# Fitting a helical minibinder to a Tox-PL-2 domain

An exposed phenylalanine, set on a strand close to two acidic side chains, marked the middle of this site on a Tox-PL-2 domain-containing protein from Cyanophyceae. All structures and binding effects described here were computed, not measured.

Target sequence: MDQIDQQELRQQITSIASRFGDFECEPCADAIEKFLRQQGISGKRIKLYTGSALGLYGNIFHDGLERNISTNGRHQGVIVELDGQEIVFDNIHHEGVERTKWLLNFHCSALDMGGSFHRTEITF

Starting binder, 69 residues: NSEEEKEKIREELIERSDELQLKFEQLRLKAEKGLVSSATYKKELKRFRADARELIQLFKDNGFPIADV

The predicted pose of the binder on its target:
Amino acid sequence: MDQIDQQELRQQITSIASRFGDFECEPCADAIEKFLRQQGISGKRIKLYTGSALGLYGNIFHDGLERNISTNGRHQGVIVELDGQEIVFDNIHHEGVERTKWLLNFHCSALDMGGSFHRTEITF
Amino acid sequence: NSEEEKEKIREELIERSDELQLKFEQLRLKAEKGLVSSATYKKELKRFRADARELIQLFKDNGFPIADV
Repeated sequence: MDQIDQQELRQQITSIASRFGDFECEPCADAIEKFLRQQGISGKRIKLYTGSALGLYGNIFHDGLERNISTNGRHQGVIVELDGQEIVFDNIHHEGVERTKWLLNFHCSALDMGGSFHRTEITF
Repeated sequence: NSEEEKEKIREELIERSDELQLKFEQLRLKAEKGLVSSATYKKELKRFRADARELIQLFKDNGFPIADV
């Protein structure tokens, strides 16, 4: 895929993601994956889990935006390779963020206990 | 006995954790409805996170796993 096609692809994914807001991570990821499959483009579903959906462990915060973005301990997005980089799109980062920076935005109680997010990546 | 005292402390900490989470959920719902300004929400979010960290530390100090919350 050449550079112009990747810019168009990014714009198309951004347009899809922009239809979704806070607490809509799964339908956002579903819509992006559906689009990519229709285009014959491979990607990955990335899922984060705090370890518990209950109580204080159910909260995920976005530090830069100073917002609670999950109350069930789970969040997800779609990874697409663009220009040799893994870019993650979700209902929060409609224009995409580099995968390492995407992970650094989030905080939860598991981190306060010395743990980390459980992470699952599923290729489609 | 000592185990009965630990269980009472654990139950109290769980109750406080549930109350704190409920108050936060109420705050979040008010913010979604436009009943709380963005500035107020951010201030209260910082207070909630500080209170949650303090409560988590109490679980750690007593040797209770946070997953029980």

That phenylalanine, the target's Phe61, was surrounded by Phe24 from the binder's first helix and Leu45, Phe48 and Arg49 from its second. The binder's Lys42, Arg49 and Arg53 formed salt bridges with the target's Glu66, Asp63 and Asp112, respectively, while the target's Leu56, Tyr57 and Met113 offered hydrophobic surface. Each trial mutated the working design, meaning the best binder so far, and only improvements were carried forward.

## Trial 1

With arginine 49 changed to histidine, predicted binding weakened sharply. The arginine had lain against the target's Phe61 while pairing with Asp63. Histidine, shorter and mostly neutral, probably could not do both, and the variant had no reliable pose.

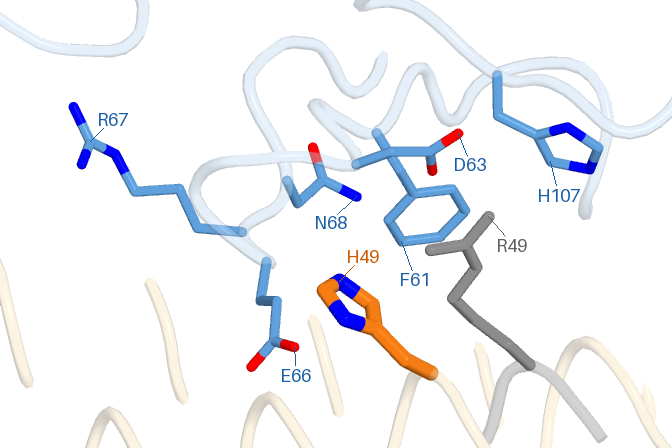
Arginine 49 (gray) to histidine (orange), with target residues including Phe61, Asp63 and His107 in blue. Here and below, any dashes link polar atoms that lie close in one sampled model; the text follows the consensus of the predictions, so the two can differ.

## Trial 2

What leucine 20 to phenylalanine and lysine 42 to tyrosine did, basically, was greatly reduce predicted binding. Leu20 had only grazed the target's Leu56, whereas Lys42 had paired with its Glu66. Either added bulk or lost charge could explain why no convincing complex emerged.

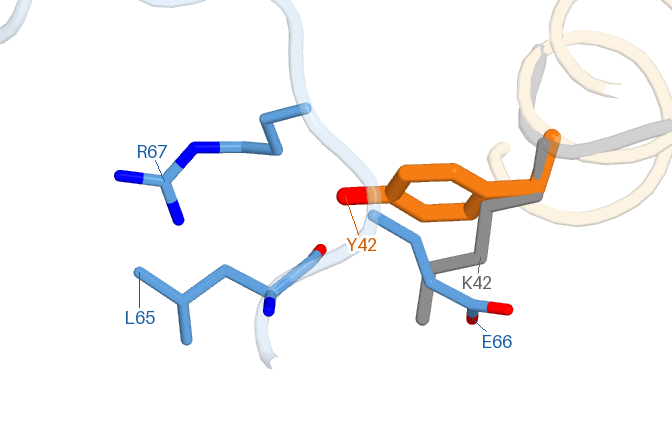
Lysine 42 to tyrosine, overlaid on the earlier pose, near target Leu65, Glu66 and Arg67.

## Trial 3

Relative to the working design, the arginine 49 to tyrosine variant was expected to bind far less well. Its placement was uncertain. A ring might suit the target's Phe61, but it offered Asp63 no positive charge.

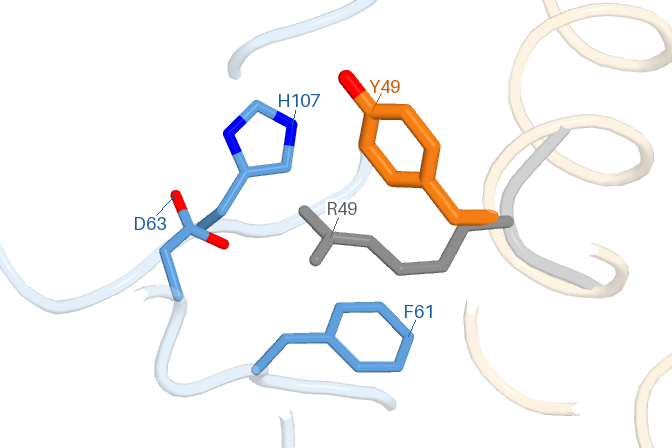
Arginine 49 to tyrosine, overlaid on the earlier pose, near target Phe61, Asp63 and His107.

## Trial 4

With isoleucine 66 changed to lysine, predicted binding improved, and the mutation was kept. This loop position held on to the target's Met113 but left Tyr57, which the binder's Val69 picked up. The binder's Phe24 and Ile56 reached the target's Asn59 and Asp112, respectively, although Tyr41 lost its hydrogen bond to the target's Asn68 backbone. Lysine may have suited a partly exposed loop near an acidic surface.

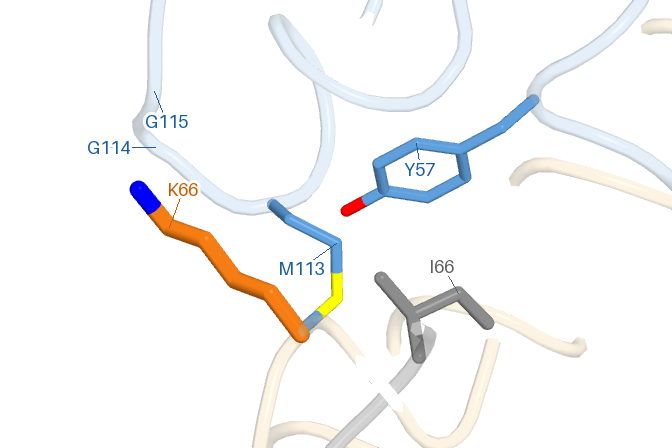
Isoleucine 66 to lysine, beside target Tyr57 and Met113.

## Trial 5

What arginine 28 to proline and leucine 45 to lysine did was cut modelled binding severely. Arg28 had touched the target's Thr71, and Leu45 its Phe61, Glu66 and Arg67. No dependable pose remained: proline may have disrupted the first helix, or lysine may have buried a charge.

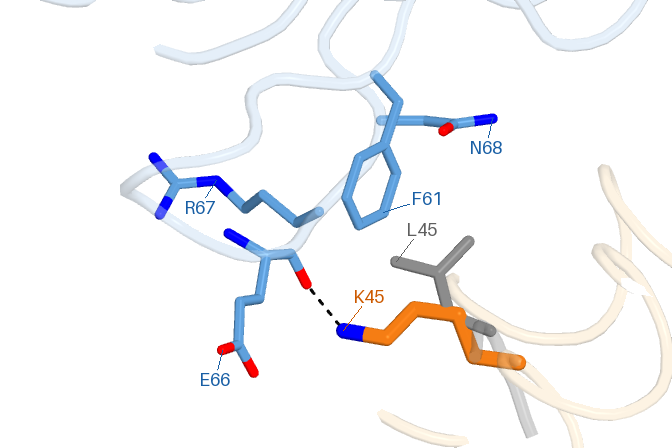
Leucine 45 to lysine, facing target Phe61, Glu66, Arg67 and Asn68.

## Trial 6

Arginine 49 to histidine, now alongside Lys66, left predicted binding far below that of the working design. The complex was again ill-defined, so the altered loop apparently could not replace arginine's hold on the target's Phe61 and Asp63.

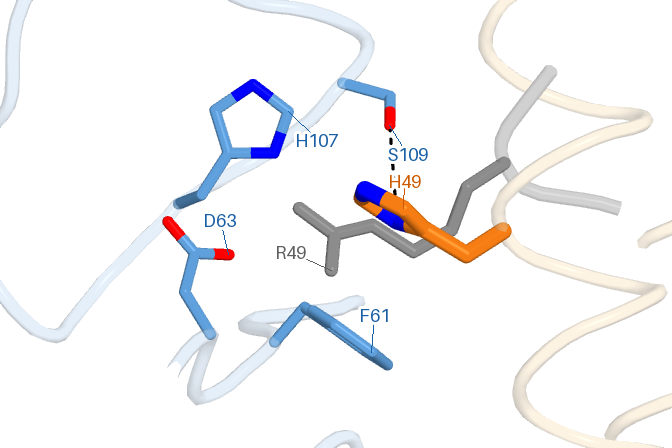
Arginine 49 to histidine, near target Phe61, Asp63, His107 and Ser109.

## Trial 7

With arginine 49 changed to asparagine and lysine 66 to threonine, expected binding fell steeply. The old side chains had engaged separate patches, the target's Phe61 and Asp63 for arginine and its Met113 for lysine. The variant lacked a credible pose, and this trial alone could not apportion the loss.

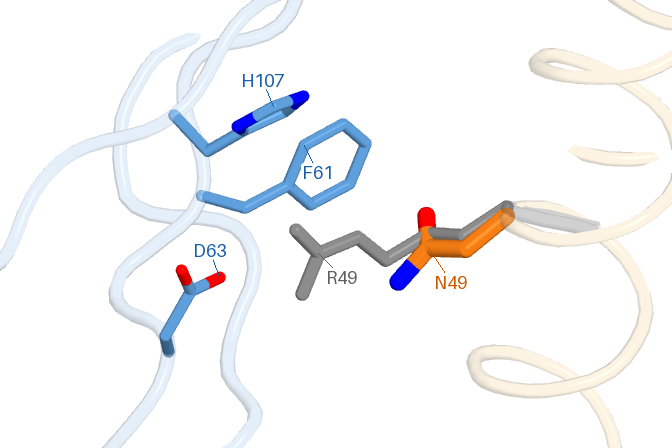
Arginine 49 to asparagine, overlaid on the earlier pose, near target Phe61 and Asp63.

## Trial 8

What arginine 49 to asparagine did alone was reduce predicted binding drastically, again with no settled pose. The previous loss therefore did not require Thr66. Short, neutral asparagine presumably could not span the target's Phe61 to reach Asp63.

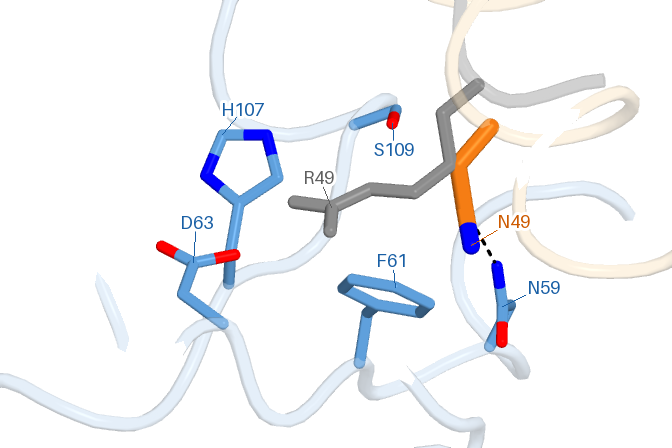
Arginine 49 to asparagine, near target Asn59, Phe61, Asp63 and His107.

## Trial 9

The variant combining phenylalanine 48 to methionine with alanine 52 to tyrosine was predicted to bind far more weakly. Both original residues had rested on the target's Leu56, and Phe48 also on its Phe61. Tyrosine may have overfilled alanine's space, but the pose was unreliable and neither mutation was tested alone.

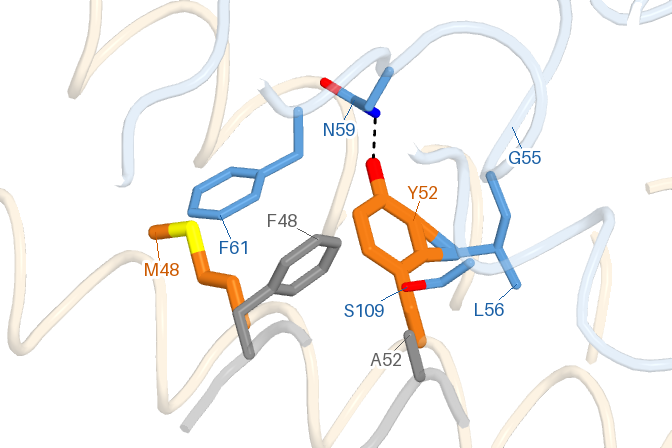
Phenylalanine 48 to methionine and alanine 52 to tyrosine, by target Leu56 and Phe61.

## Trial 10

With alanine 52 changed to isoleucine and proline 65 to methionine, computed binding weakened greatly, and the binder could not be placed with confidence. Crowding against the target's Leu56 would fit both replacements of Ala52. However, Pro65, which only brushed the target's Met113, might have mattered for loop shape.

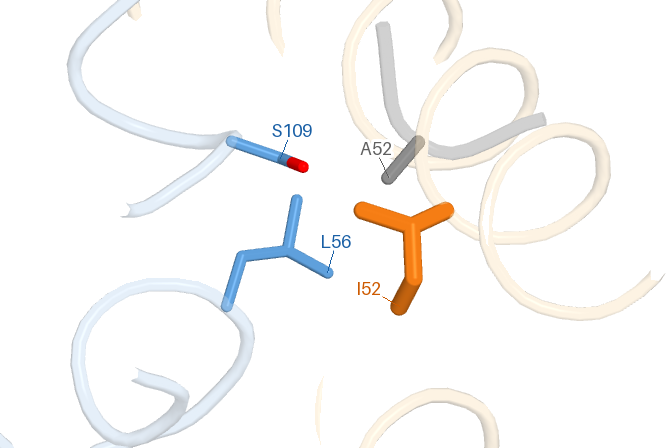
Alanine 52 to isoleucine, beside target Leu56 and Ser109.

## Trial 11

What lysine 60 to methionine did, basically, was reduce predicted binding. Methionine still met the target's Met113 but could not donate lysine's hydrogen bond to the Asp112 backbone, a plausible cause. The binder's Phe24, Arg28 and Ile56 also lost contact with the target's Asn59, Thr71 and Asp112, respectively.

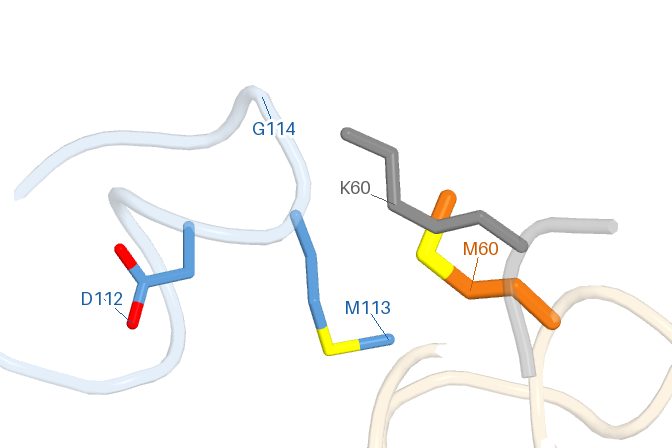
Lysine 60 to methionine, beside target Asp112, Met113 and Gly114.

## Trial 12

Against the working design, leucine 45 to phenylalanine with arginine 49 to leucine lowered modelled binding sharply. Both positions had bordered the target's Phe61, yet this hydrophobic pair yielded no trustworthy complex. Losing the salt bridge to the target's Asp63, crowding its strand, or both could have been responsible.

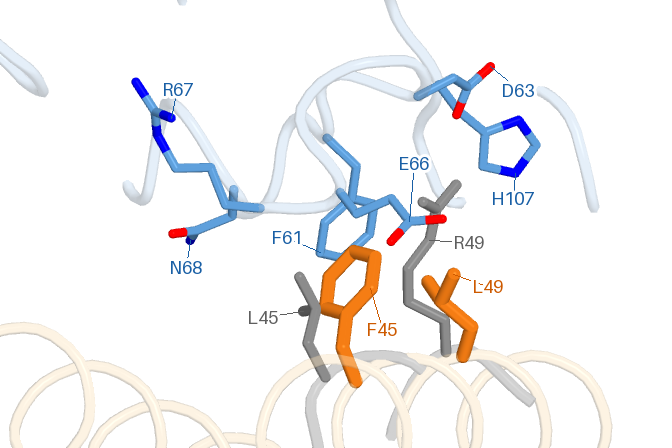
Leucine 45 to phenylalanine and arginine 49 to leucine, over target Phe61, Asp63 and Glu66.

## Trial 13

With phenylalanine 24 changed to glycine and lysine 60 to phenylalanine, predicted binding dropped heavily and the pose became uncertain. Glycine removed a ring that had covered the target's Asn59, Phe61 and Asn68, and may have loosened the helix. Phe60, like methionine, could not hydrogen-bond to the target's Asp112 backbone.

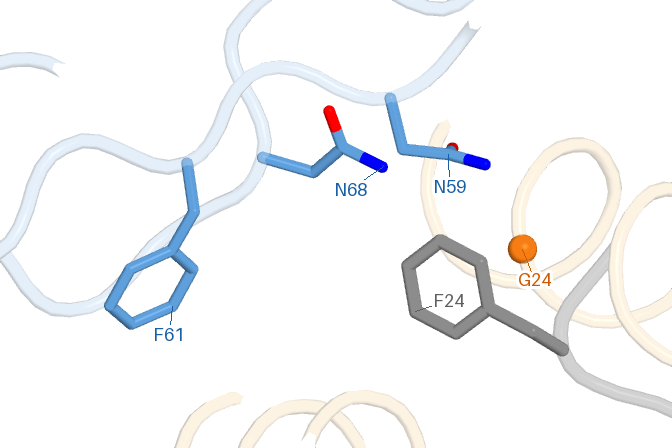
Phenylalanine 24 to glycine, opposite target Asn59, Phe61 and Asn68.

## Trial 14

What arginine 49 to glutamate did was greatly reduce expected binding, leaving no clear docking arrangement. Reversing the charge probably turned attraction to the target's Asp63 into repulsion.

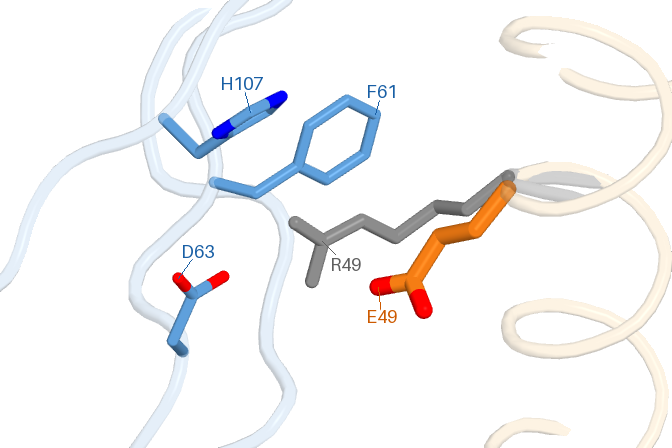
Arginine 49 to glutamate, overlaid on the earlier pose, near target Phe61 and Asp63.

## Trial 15

The isoleucine 56 to methionine variant improved on the working design's predicted binding and replaced it. Methionine touched the same target residues, Ser109, Asp112 and Met113, so its own contacts did not explain the gain. Its flexibility may have let the helices resettle: the binder's Leu20 gained the target's Leu56, and Phe59 took over from Lys66 against the target's Met113. Meanwhile, the binder's Phe24 and Leu45 left the target's Phe61 and Glu66, respectively.

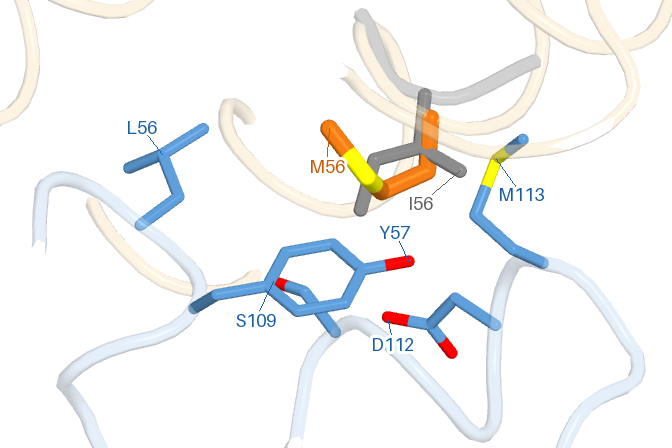
Isoleucine 56 to methionine, among target Leu56, Ser109, Asp112 and Met113.

## Trial 16

With glutamate 25 changed to leucine and arginine 28 to glutamine, predicted binding improved, and both were kept. Glu25 had lacked a steady partner, but Leu25 lay against the target's Thr71, while position 28 shifted from that threonine to the target's Phe23. The binder's Glu32 also reached that ring, its Tyr41 met the target's Arg67, and its Gln21 hydrogen-bonded to the target's Gly55 backbone. Together the mutations seemed to broaden the first helix's footprint.

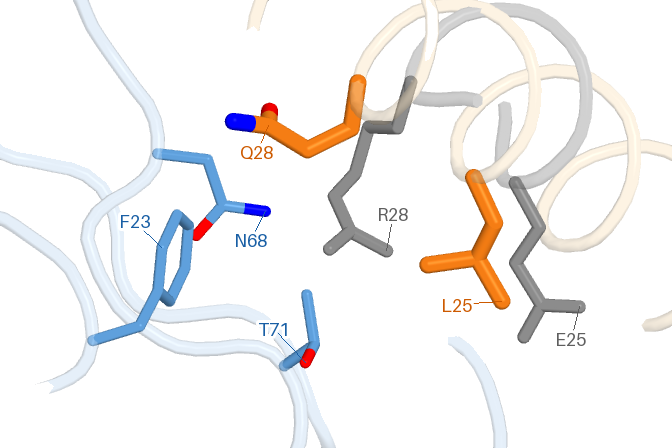
Glutamate 25 to leucine and arginine 28 to glutamine, near target Phe23, Asn68 and Thr71.

## Trial 17

What arginine 49 to histidine did in this background was reduce predicted binding sharply. Histidine settled against the target's Phe61 and His107, but the salt bridge to Asp63 was gone. The binder's Leu25, Glu32 and Tyr41 also lost their newly gained contacts.

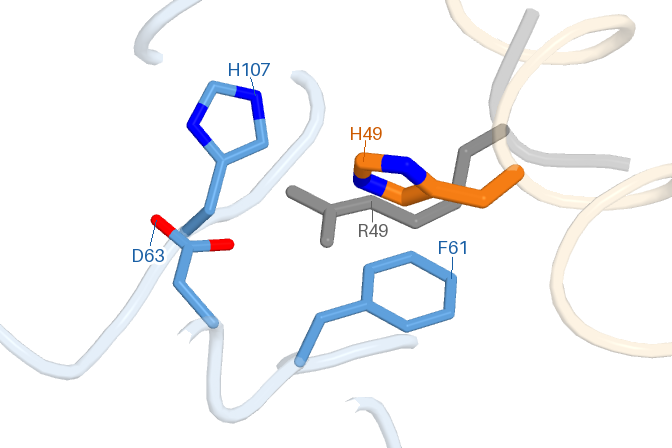
Arginine 49 to histidine, beside target Phe61, Asp63 and His107.

## Trial 18

The variant pairing leucine 45 to serine with arginine 49 to histidine bettered the working design's predicted binding, and both mutations stayed. Ser45 gave up leucine's contacts with the target's Phe61 and Glu66, kept Arg67, and hydrogen-bonded to the Asn68 backbone. His49 again traded the target's Asp63 for His107, retaining Phe61.

Elsewhere, the binder's Phe24 reached the target's Leu56, and Gln28 hydrogen-bonded to the target's Thr71. The binder's Gln21 lost its backbone bond, and its Phe48 left the target's Leu56 and Phe61. Only serine distinguished this variant from the previous one; perhaps its small size let the helix sit close enough to suit histidine.

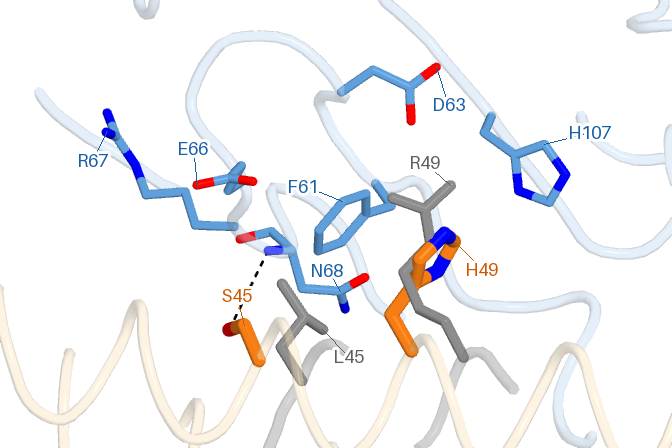
Leucine 45 to serine and arginine 49 to histidine, by target Phe61, Arg67, Asn68 and His107.

## The final design and what the target wanted

Trial 18 gave the best design, predicted to bind far better than the start. It carried Leu25, Gln28, Ser45, His49, Met56 and Lys66.

Final sequence: NSEEEKEKIREELIERSDELQLKFLQLQLKAEKGLVSSATYKKESKRFHADARELMQLFKDNGFPKADV

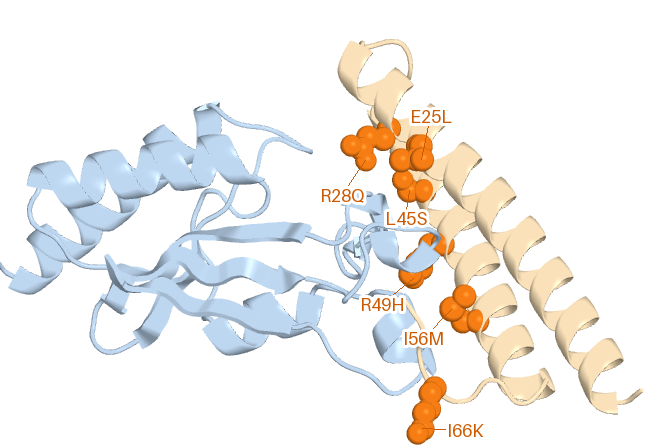
The final complex, with the target pale blue, the binder pale orange and the mutated side chains as orange spheres.

Around the target's Phe61, the predictions favored treating binder positions 45 and 49 as a pair. With Leu45, every replacement of the arginine bridging to the target's Asp63 fared badly. Histidine succeeded only alongside the small, hydrogen-bonding Ser45, which was never tried with arginine.

Near the target's Asp112 and Met113, they favored a flexible hydrophobic residue at binder position 56, a hydrogen-bonding lysine at 60 and another lysine in the loop at 66; Arg53 kept its salt bridge but was never varied. Toward the target's Phe23 and Thr71, they preferred leucine at 25 together with glutamine at 28.

On the weaker evidence of double mutations, the predictions argued for keeping the binder's Phe24 aromatic and Ala52 small against the target's Leu56, and for avoiding proline in the first helix, lysine or phenylalanine at 45, and loss of the positive charge at 42.